Side-chain swaps in a nanobody designed against peptide deformylase

The starting design was a 120-residue nanobody (VHH), modelled with all three CDR loops against peptide deformylase from an unclassified Candidatus Omnitrophota bacterium. All structures and binding effects described here were computed, and would need to be confirmed by experiment.

Target sequence: MSSLSIRTFPDPILRKVCTPVRRIDRSTKAFIDRLIETLYRQPGGIGIAAPQVGVCKRIAIVDLSSKEPSAQRLVLINPVILKGEGHRLFREGCMSLSDYTANVHRHEKVHVKWLGLDKQNHELSANGIEAICIQHEIDHLNGILFVDRVASLKTDVFRRRRYL

Starting nanobody: QVQLQESGGGLVQPGGSLRLSCAASGLTYTPFMASWYRQAPGKERELVATTYPALNFNQYADSVKGRFTISRDNAKNTVSLQMNSLKPEDTAVYYCNLRASRLFEIREYWGQGTQVTVSS

Co-folded model of the target and the binder:
Amino acid sequence: MSSLSIRTFPDPILRKVCTPVRRIDRSTKAFIDRLIETLYRQPGGIGIAAPQVGVCKRIAIVDLSSKEPSAQRLVLINPVILKGEGHRLFREGCMSLSDYTANVHRHEKVHVKWLGLDKQNHELSANGIEAICIQHEIDHLNGILFVDRVASLKTDVFRRRRYL
Amino acid sequence: QVQLQESGGGLVQPGGSLRLSCAASGLTYTPFMASWYRQAPGKERELVATTYPALNFNQYADSVKGRFTISRDNAKNTVSLQMNSLKPEDTAVYYCNLRASRLFEIREYWGQGTQVTVSS
Repeated sequence: MSSLSIRTFPDPILRKVCTPVRRIDRSTKAFIDRLIETLYRQPGGIGIAAPQVGVCKRIAIVDLSSKEPSAQRLVLINPVILKGEGHRLFREGCMSLSDYTANVHRHEKVHVKWLGLDKQNHELSANGIEAICIQHEIDHLNGILFVDRVASLKTDVFRRRRYL
Repeated sequence: QVQLQESGGGLVQPGGSLRLSCAASGLTYTPFMASWYRQAPGKERELVATTYPALNFNQYADSVKGRFTISRDNAKNTVSLQMNSLKPEDTAVYYCNLRASRLFEIREYWGQGTQVTVSS
């Protein structure tokens, strides 16, 4: 009952630069709870950003526990990538652009800073799938879709098959 | 240095047509999105049309849908806006906008604008 509807391309909200959270109040916490529920209802979902549910605030969730059981859930408020290292191509998809996947340029490692629900600053050096997911979700907060970062527009964007 | 040059503006009577063109030079990033914006005197700049060539998808403002057509010539690195059935309300400076990427960078470029005036 508490899940939110996913906004899909070409919804203009997906192109907005989201505004920072100024206060972590009761409504912000309630929204974050609903955002987390929405992520958990998505099969194989490991990340979600607030604009994907129609809310243009700088809030994202990264939770790899479906793939990495020991992974901790990250509630990223006002996240900033401080440093990126290395380069890889990673095949990505997105609920908001479900007809496509693409080979996307990403940093292998990122150092990220964010405001926690405890109202304190947190930092993390992430790598692997966690680093890729963090970059993907922060891009959503800046109105950037994964297809914007492909290696070749001709050869690295793929249509998915549709199931009936 | 990247430069966007608009052309094709001018004075036209209501019901007439114009074709705007935007040529990019010096571009070293891969364009993934191109748009036309317009700004009438005393108003905010507004989005008119957008094209995403890799997705084969075009999007239009409601006020121009069915009258304007955006297109892109990849070989010439140009973006065009065919404007038919022009109305006085279409009078504005029209700006070309291009978003392009390379590795971890995304860049946005604006043209200097071209005036379109629809008047008898």

Residues were numbered sequentially along each chain, without an antibody numbering scheme. In CDR1, Thr30 and Phe32 lay against target Leu153. In CDR2, Tyr52, Leu55 and Phe57 gathered around target Phe9, and Tyr52 also hydrogen-bonded to target Arg15. In CDR3, Leu103 and Phe104 covered a target patch containing His87, His105 and His107, Ile106 rested on target Ile144 and Arg149, and Arg99 sat near the like charge of target Arg15. Each variant was made from the best design up to that point, called the template, and all swaps were in the binder.

1. With proline 31 to isoleucine and tyrosine 52 to threonine in place, the variant was predicted to outbind the starting design. Position 31 only grazed target Leu153, before and after. The smaller Thr52 still met target Phe9 but lacked the hydrogen bond to Arg15, and binder Phe32 and Ala54 came away from target Leu153. These losses did not explain the gain. Both swaps were carried forward.

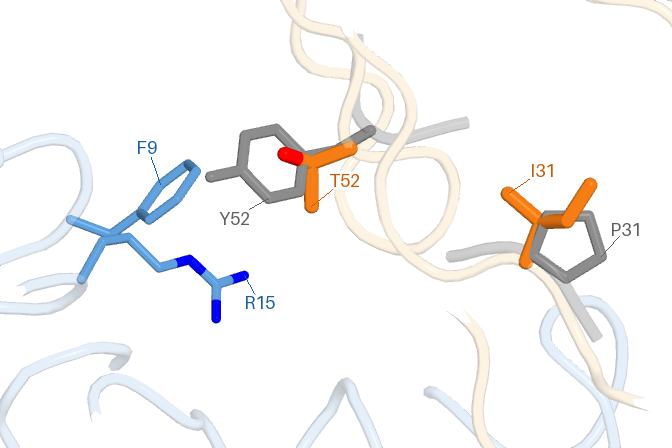
Tyrosine 52 to threonine and proline 31 to isoleucine, with old side chains in gray, new ones in orange, and target Phe9 and Arg15 in blue. The close-ups each come from a single predicted structure, whose polar contacts are dashed; the text counts only contacts that most of the models share.

2. This variant combined phenylalanine 32 to lysine, methionine 33 to glutamine, serine 101 to threonine and phenylalanine 104 to valine. Predicted binding was enhanced. Whereas Phe32 had met only target Asp148, Lys32 also lay along Val150 and Leu153 and hydrogen-bonded to the Val150 backbone, a plausible fit for a long chain ending in an amine. Gln33 stayed on target Arg15, Val104 added target His105, and Thr101 lost a bond to the target Asp148 backbone. Binder Thr52 traded packing on target Phe9 for a bond to Arg15. No single swap could be credited, and all four entered the template.

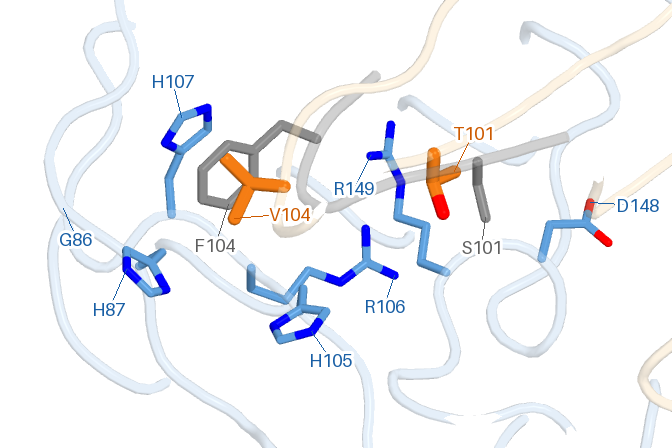
Phenylalanine 104 to valine and serine 101 to threonine, with target His87, His105, His107, Asp148 and Arg149.

3. After glutamine 33 to methionine and valine 104 to phenylalanine, computed binding was reduced. Both restored residues kept the template's contacts. Elsewhere, binder Arg99 gained a salt bridge to target Asp148, while binder Thr52 lost its bond to target Arg15. The contact changes were mixed, but the reversal suggested that Gln33, Val104 or both were useful.

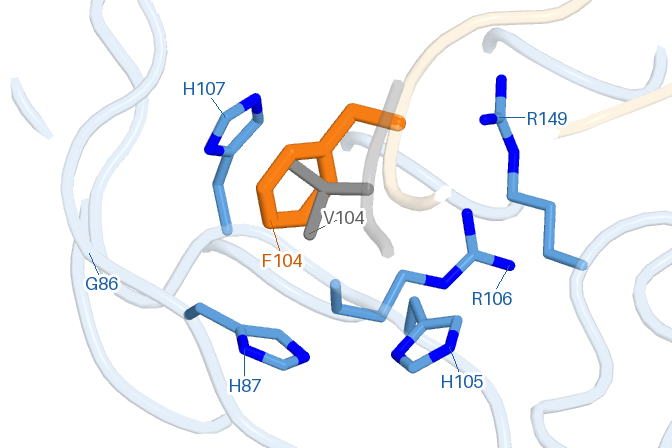
Valine 104 to phenylalanine beside target His87, His105, Arg106 and His107.

4. Owing to lysine 32 to leucine and leucine 55 to methionine, the modelled complex weakened greatly. No reliable pose emerged, so new contacts could not be assessed. Leucine lacked the amine that had bonded to the target Val150 backbone, and flexible methionine may have fitted less well among target Phe9, Tyr100 and Val147.

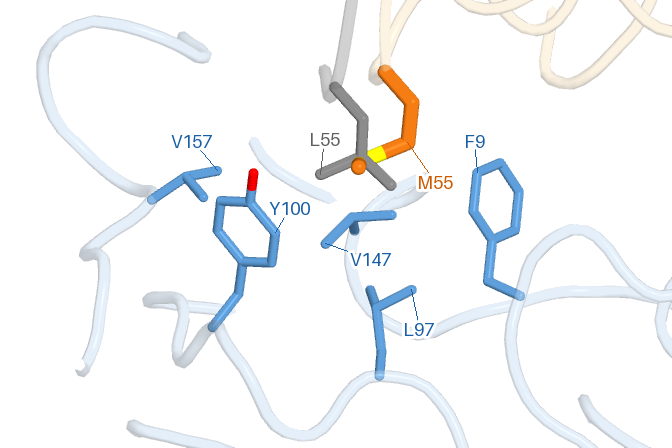
Leucine 55 to methionine among target Phe9, Leu97, Tyr100, Val147 and Val157.

5. Predicted affinity after arginine 99 to leucine and isoleucine 106 to glutamine stood far below that of the template. Leu99 removed a like charge near target Arg15, but also the hydrogen bonds to the backbone of Asn142 and Gly143. Gln106 exchanged packing on target Ile144 and Arg149 for a bond to Arg149, while binder Val104 lost its own bond to that residue. The losses apparently outweighed any relief of repulsion.

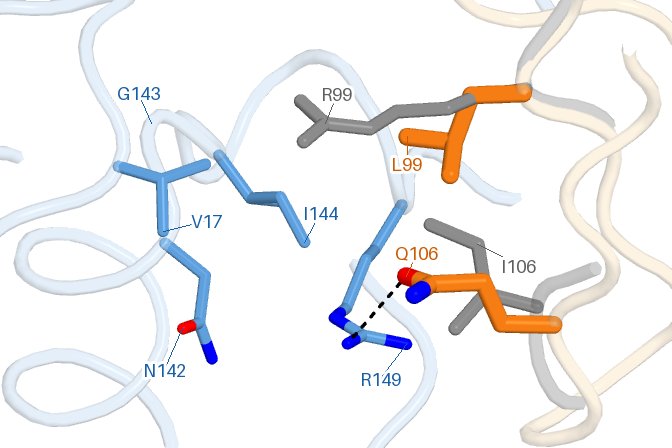
Arginine 99 to leucine and isoleucine 106 to glutamine, with target Asn142, Gly143, Ile144 and Arg149.

6. With lysine 32 to phenylalanine and threonine 52 to aspartate, the binder was expected to underperform the template by a wide margin. Asp52 packed against target Phe9 and formed a salt bridge with Arg15, but Phe32 gave up target Val150 and Leu153, including the backbone bond. The charge pair may have been too little to repay that loss and the cost of stripping water from aspartate.

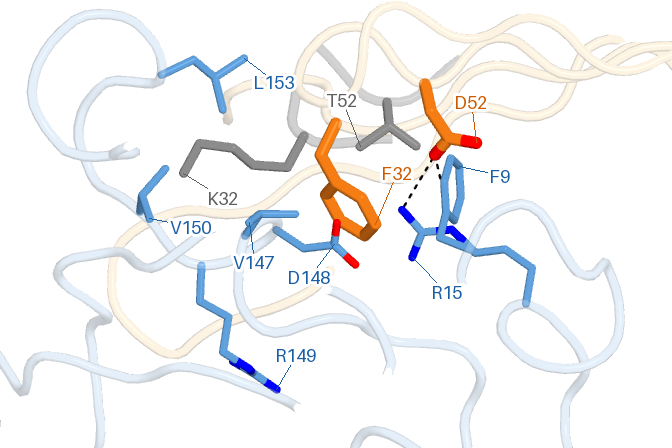
Lysine 32 to phenylalanine and threonine 52 to aspartate, with target Phe9, Arg15, Asp148, Val150 and Leu153.

7. Here phenylalanine 57 to tyrosine was examined alone. Predicted binding was essentially unaffected. Either ring lay against target Phe9 and Pro10, suggesting that the aromatic face made the contact and the added hydroxyl was simply tolerated. The template kept Phe57.

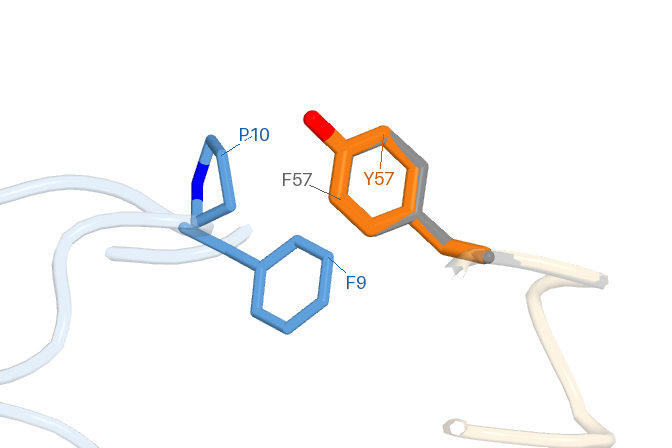
Phenylalanine 57 to tyrosine beside target Phe9 and Pro10.

8. Following leucine 103 to glutamine and isoleucine 106 to valine, modelled binding was reduced. Gln103 still covered target His87 and His105, but Val106, one carbon shorter than isoleucine, lost target Ile144 and only brushed Arg149. That lost packing was a likely cause, although a cost from the more polar Gln103 could not be excluded.

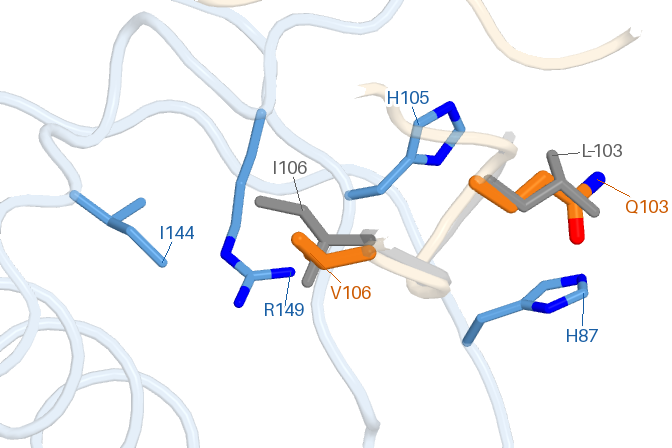
Leucine 103 to glutamine and isoleucine 106 to valine, with target His87, His105, Ile144 and Arg149.

9. As a result of proline 53 to tryptophan and valine 104 to tryptophan, the complex was predicted to weaken sharply. The binder could not be placed with confidence. In the template, Pro53 rested on target Leu153 and Val104 sat among the target histidines, and one or both sites may have lacked room for an indole ring.

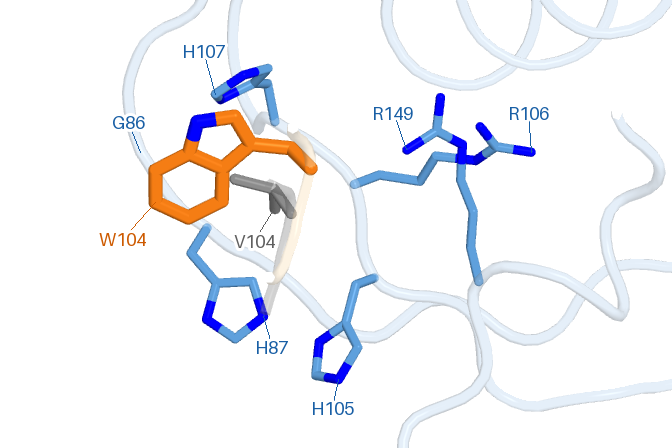
Valine 104 to tryptophan beside target His87, His105, Arg106 and His107.

10. Computed affinity after threonine 52 to arginine and isoleucine 106 to valine fell far below the template's. With no dependable pose, the cause remained uncertain. Arginine would have put a long, positive side chain where threonine had bonded to target Arg15, and the shorter valine may again have lost target Ile144.

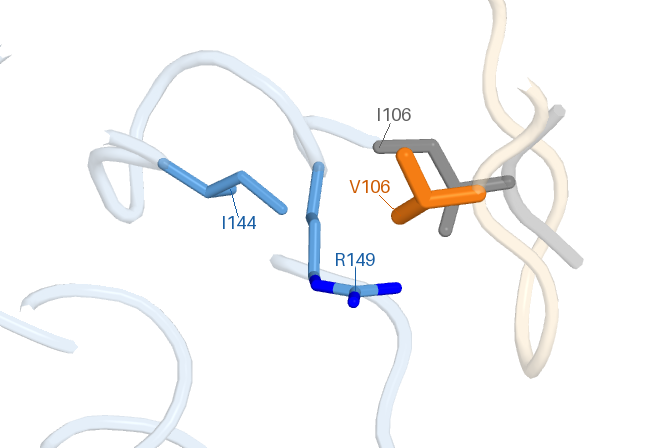
Isoleucine 106 to valine near target Ile144 and Arg149, with the variant laid onto the template's pose.

11. Carrying threonine 52 to alanine and leucine 103 to tyrosine, the variant was predicted to bind much less well than the template. Ala52 had no hydroxyl for target Arg15, and binder Gln33 also left that arginine. Tyr103 retained target His105 but not His87. A salt bridge between binder Arg99 and target Asp148 reappeared, seemingly too little to offset these losses.

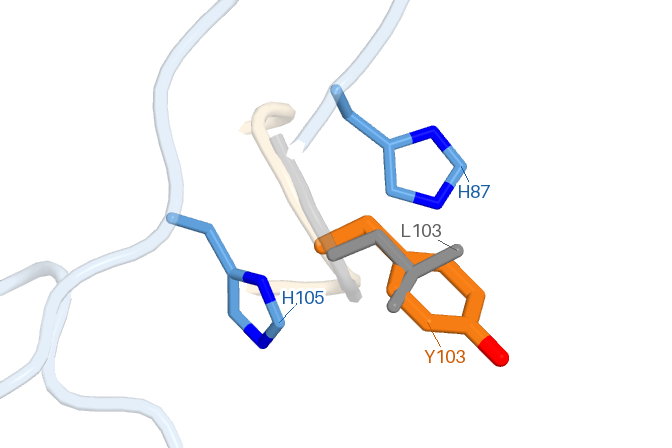
Leucine 103 to tyrosine beside target His87 and His105.

12. Leucine 103 to glycine was examined together with valine 104 to leucine. Computed binding was diminished. Leu104 reproduced the contacts of valine, whereas Gly103 scarcely reached target His87 and His105, and binder Ile106 lost its packing on target Arg149. Glycine may have both removed useful surface and loosened CDR3.

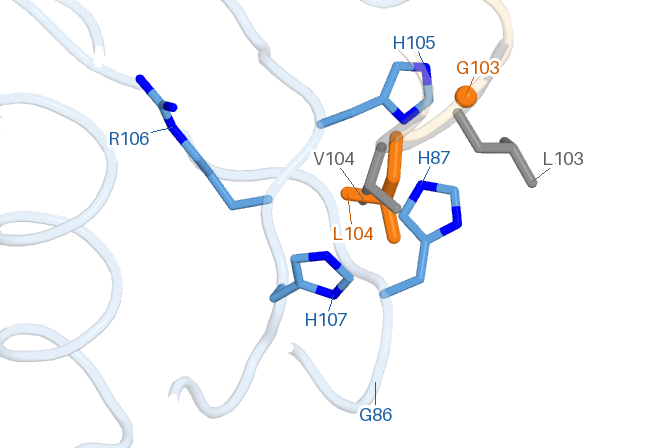
Valine 104 to leucine and leucine 103 to glycine, with target His87, His105, Arg106 and His107.

13. After lysine 32 to phenylalanine and glutamine 33 to asparagine, predicted binding declined. As in variant 6, Phe32 kept only target Asp148 and made no bond to the Val150 backbone. The shorter Asn33 hardly reached target Arg15. Both changes were consistent with a preference for long side chains with polar tips in this part of CDR1.

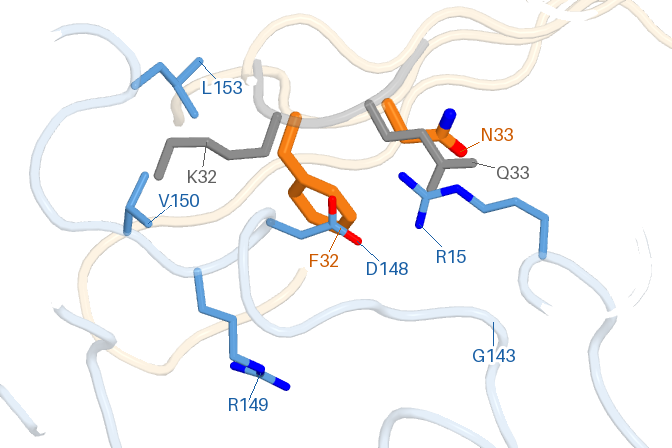
Lysine 32 to phenylalanine and glutamine 33 to asparagine, with target Arg15, Asp148, Val150 and Leu153.

14. Owing to glutamine 59 to serine, the modelled complex strengthened. Serine gave up target Phe9 but kept both the packing on Pro10 and the hydrogen bond to its backbone. Binder Gln33 gained bonds to target Asp148 and the Gly143 backbone, and framework Leu47 met target Arg15. Binder Arg99 no longer lay close to that arginine, though it lost its bond to target Gly143, and binder Leu103 eased off target His105. The smaller side chain may have let the interface settle more favorably. This variant became the template.

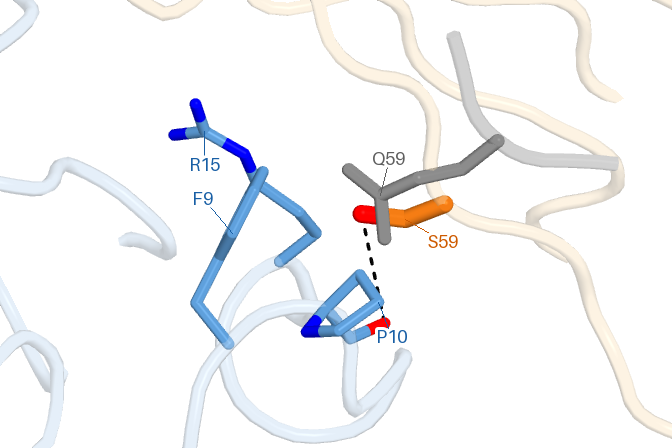
Glutamine 59 to serine near target Phe9, Pro10 and Arg15.

15. Expected affinity after leucine 55 to alanine, phenylalanine 57 to valine, serine 59 to arginine and isoleucine 106 to tyrosine stood far below that of the new template. No trustworthy pose was obtained. Two swaps shrank the hydrophobic cover over target Phe9, and the others added bulk by target Pro10 and Ile144, so any of them could have contributed.

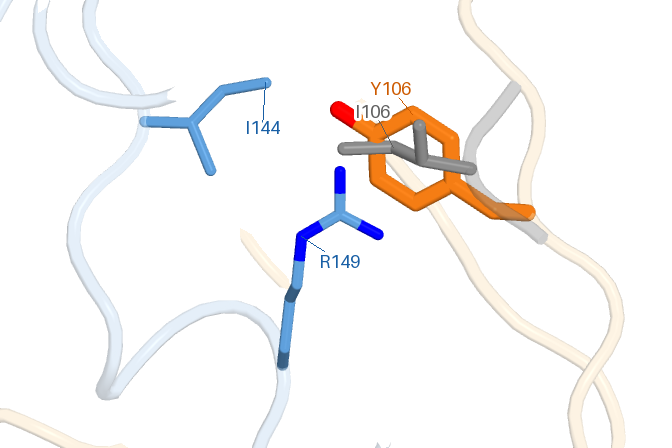
Isoleucine 106 to tyrosine near target Ile144 and Arg149, with the variant superimposed on the template's pose.

16. With leucine 55 to valine, serine 59 to glycine, arginine 99 to methionine and leucine 103 to tyrosine, the binder was predicted to underperform the template. Val55 kept the same packing partners, and Tyr103 rested on target His105. However, Gly59 made no lasting contact, Met99 lost the bond to the target Asn142 backbone, and binder Gln33 exchanged its bonds to target Gly143 and Asp148 for one to Arg15. Disturbed hydrogen bonding was a plausible explanation.

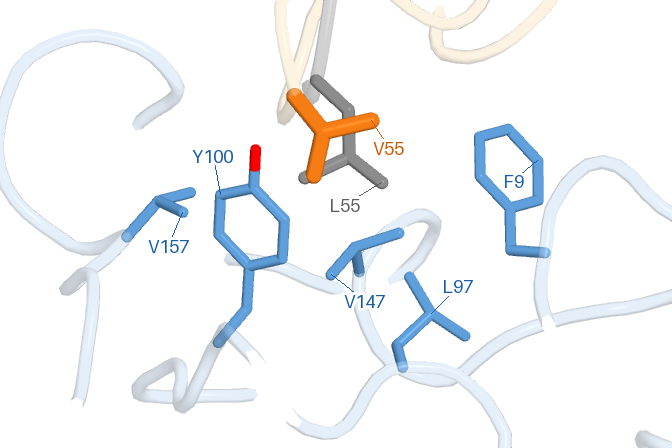
Leucine 55 to valine among target Phe9, Leu97, Tyr100, Val147 and Val157.

17. This variant combined threonine 52 to tyrosine, serine 59 to glutamine, leucine 103 to tyrosine and valine 104 to phenylalanine. Predicted binding was greatly diminished. The three aromatic residues kept or extended their contacts, but Gln59 made no bond to the target Pro10 backbone, and binder Gln33 again lost its bonds to target Gly143 and Asp148. Added bulk may have shifted the binder, although the contacts only partly explained so large a drop.

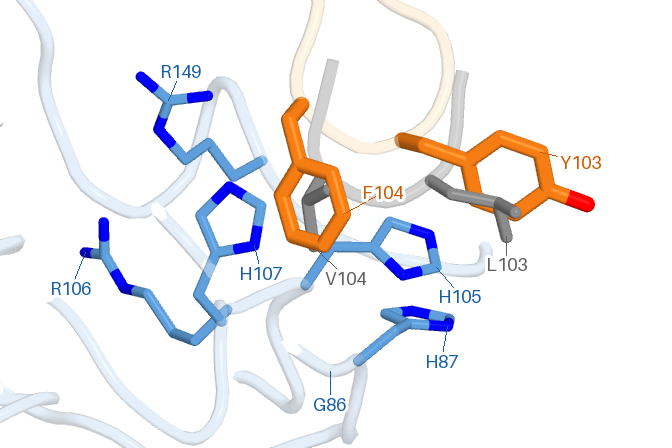
Valine 104 to phenylalanine and leucine 103 to tyrosine, with target His87, His105, Arg106 and His107.

18. After alanine 54 to glycine, asparagine 58 to glutamine, serine 59 to arginine and leucine 103 to phenylalanine, computed binding was much reduced. The pose was too uncertain to interpret. Glycine removed the methyl group that had met target Val147, and arginine, also present in variant 15, may have crowded target Pro10. Positions 58 and 103 had made only slight contact in the template.

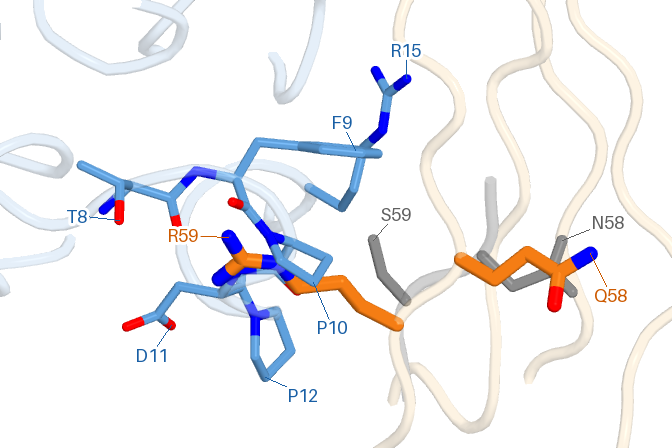
Serine 59 to arginine and asparagine 58 to glutamine near target Phe9, Pro10, Pro12 and Arg15, with the variant laid onto the template's pose.

The best design overall was variant 14, which had a confidently modelled interface and was predicted to bind far better than the starting design. It carried Ile31 and Thr52 from variant 1, Lys32, Gln33, Thr101 and Val104 from variant 2, and its own Ser59.

Final nanobody: QVQLQESGGGLVQPGGSLRLSCAASGLTYTIKQASWYRQAPGKERELVATTTPALNFNSYADSVKGRFTISRDNAKNTVSLQMNSLKPEDTAVYYCNLRATRLVEIREYWGQGTQVTVSS

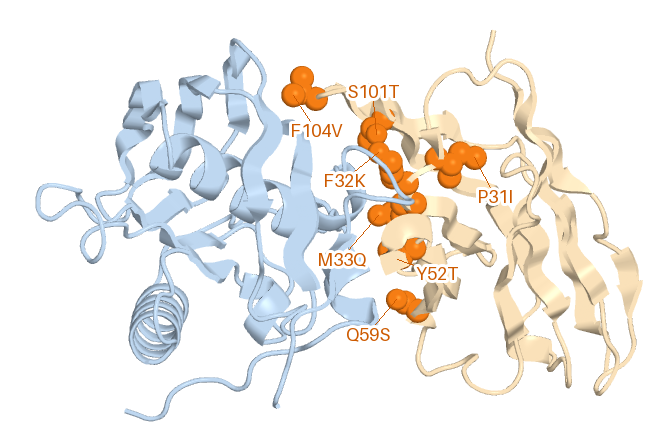
The whole final complex, with the target in pale blue, the binder in pale orange, and side chains that differ from the start as orange spheres.

Taken together, the predictions favored a binder that offered hydrogen bonds to this target's exposed backbone. Long side chains with polar tips suited three sites: binder Lys32 at target Val150, Gln33 at target Gly143 and the Asp148 side chain, and Arg99 at target Asn142. Small hydroxyl residues suited CDR2, with Thr52 at target Arg15 and Ser59 at target Pro10. Only the benefit of Ser59 was isolated by a single swap, so the other preferences were inferred from combinations.

For packing, the predictions favored binder Leu55 and an aromatic residue at 57, either phenylalanine or tyrosine, over target Phe9. They also favored a compact Val104 among the target histidines, with Leu103 left beside it, and the full length of Ile106 against target Ile144. They argued against combinations that put hydrophobic residues at binder positions 32 or 99, arginine at 52 or 59, or large rings at 53, 103 or 104, and against gaining a salt bridge at the expense of existing hydrogen bonds and packing.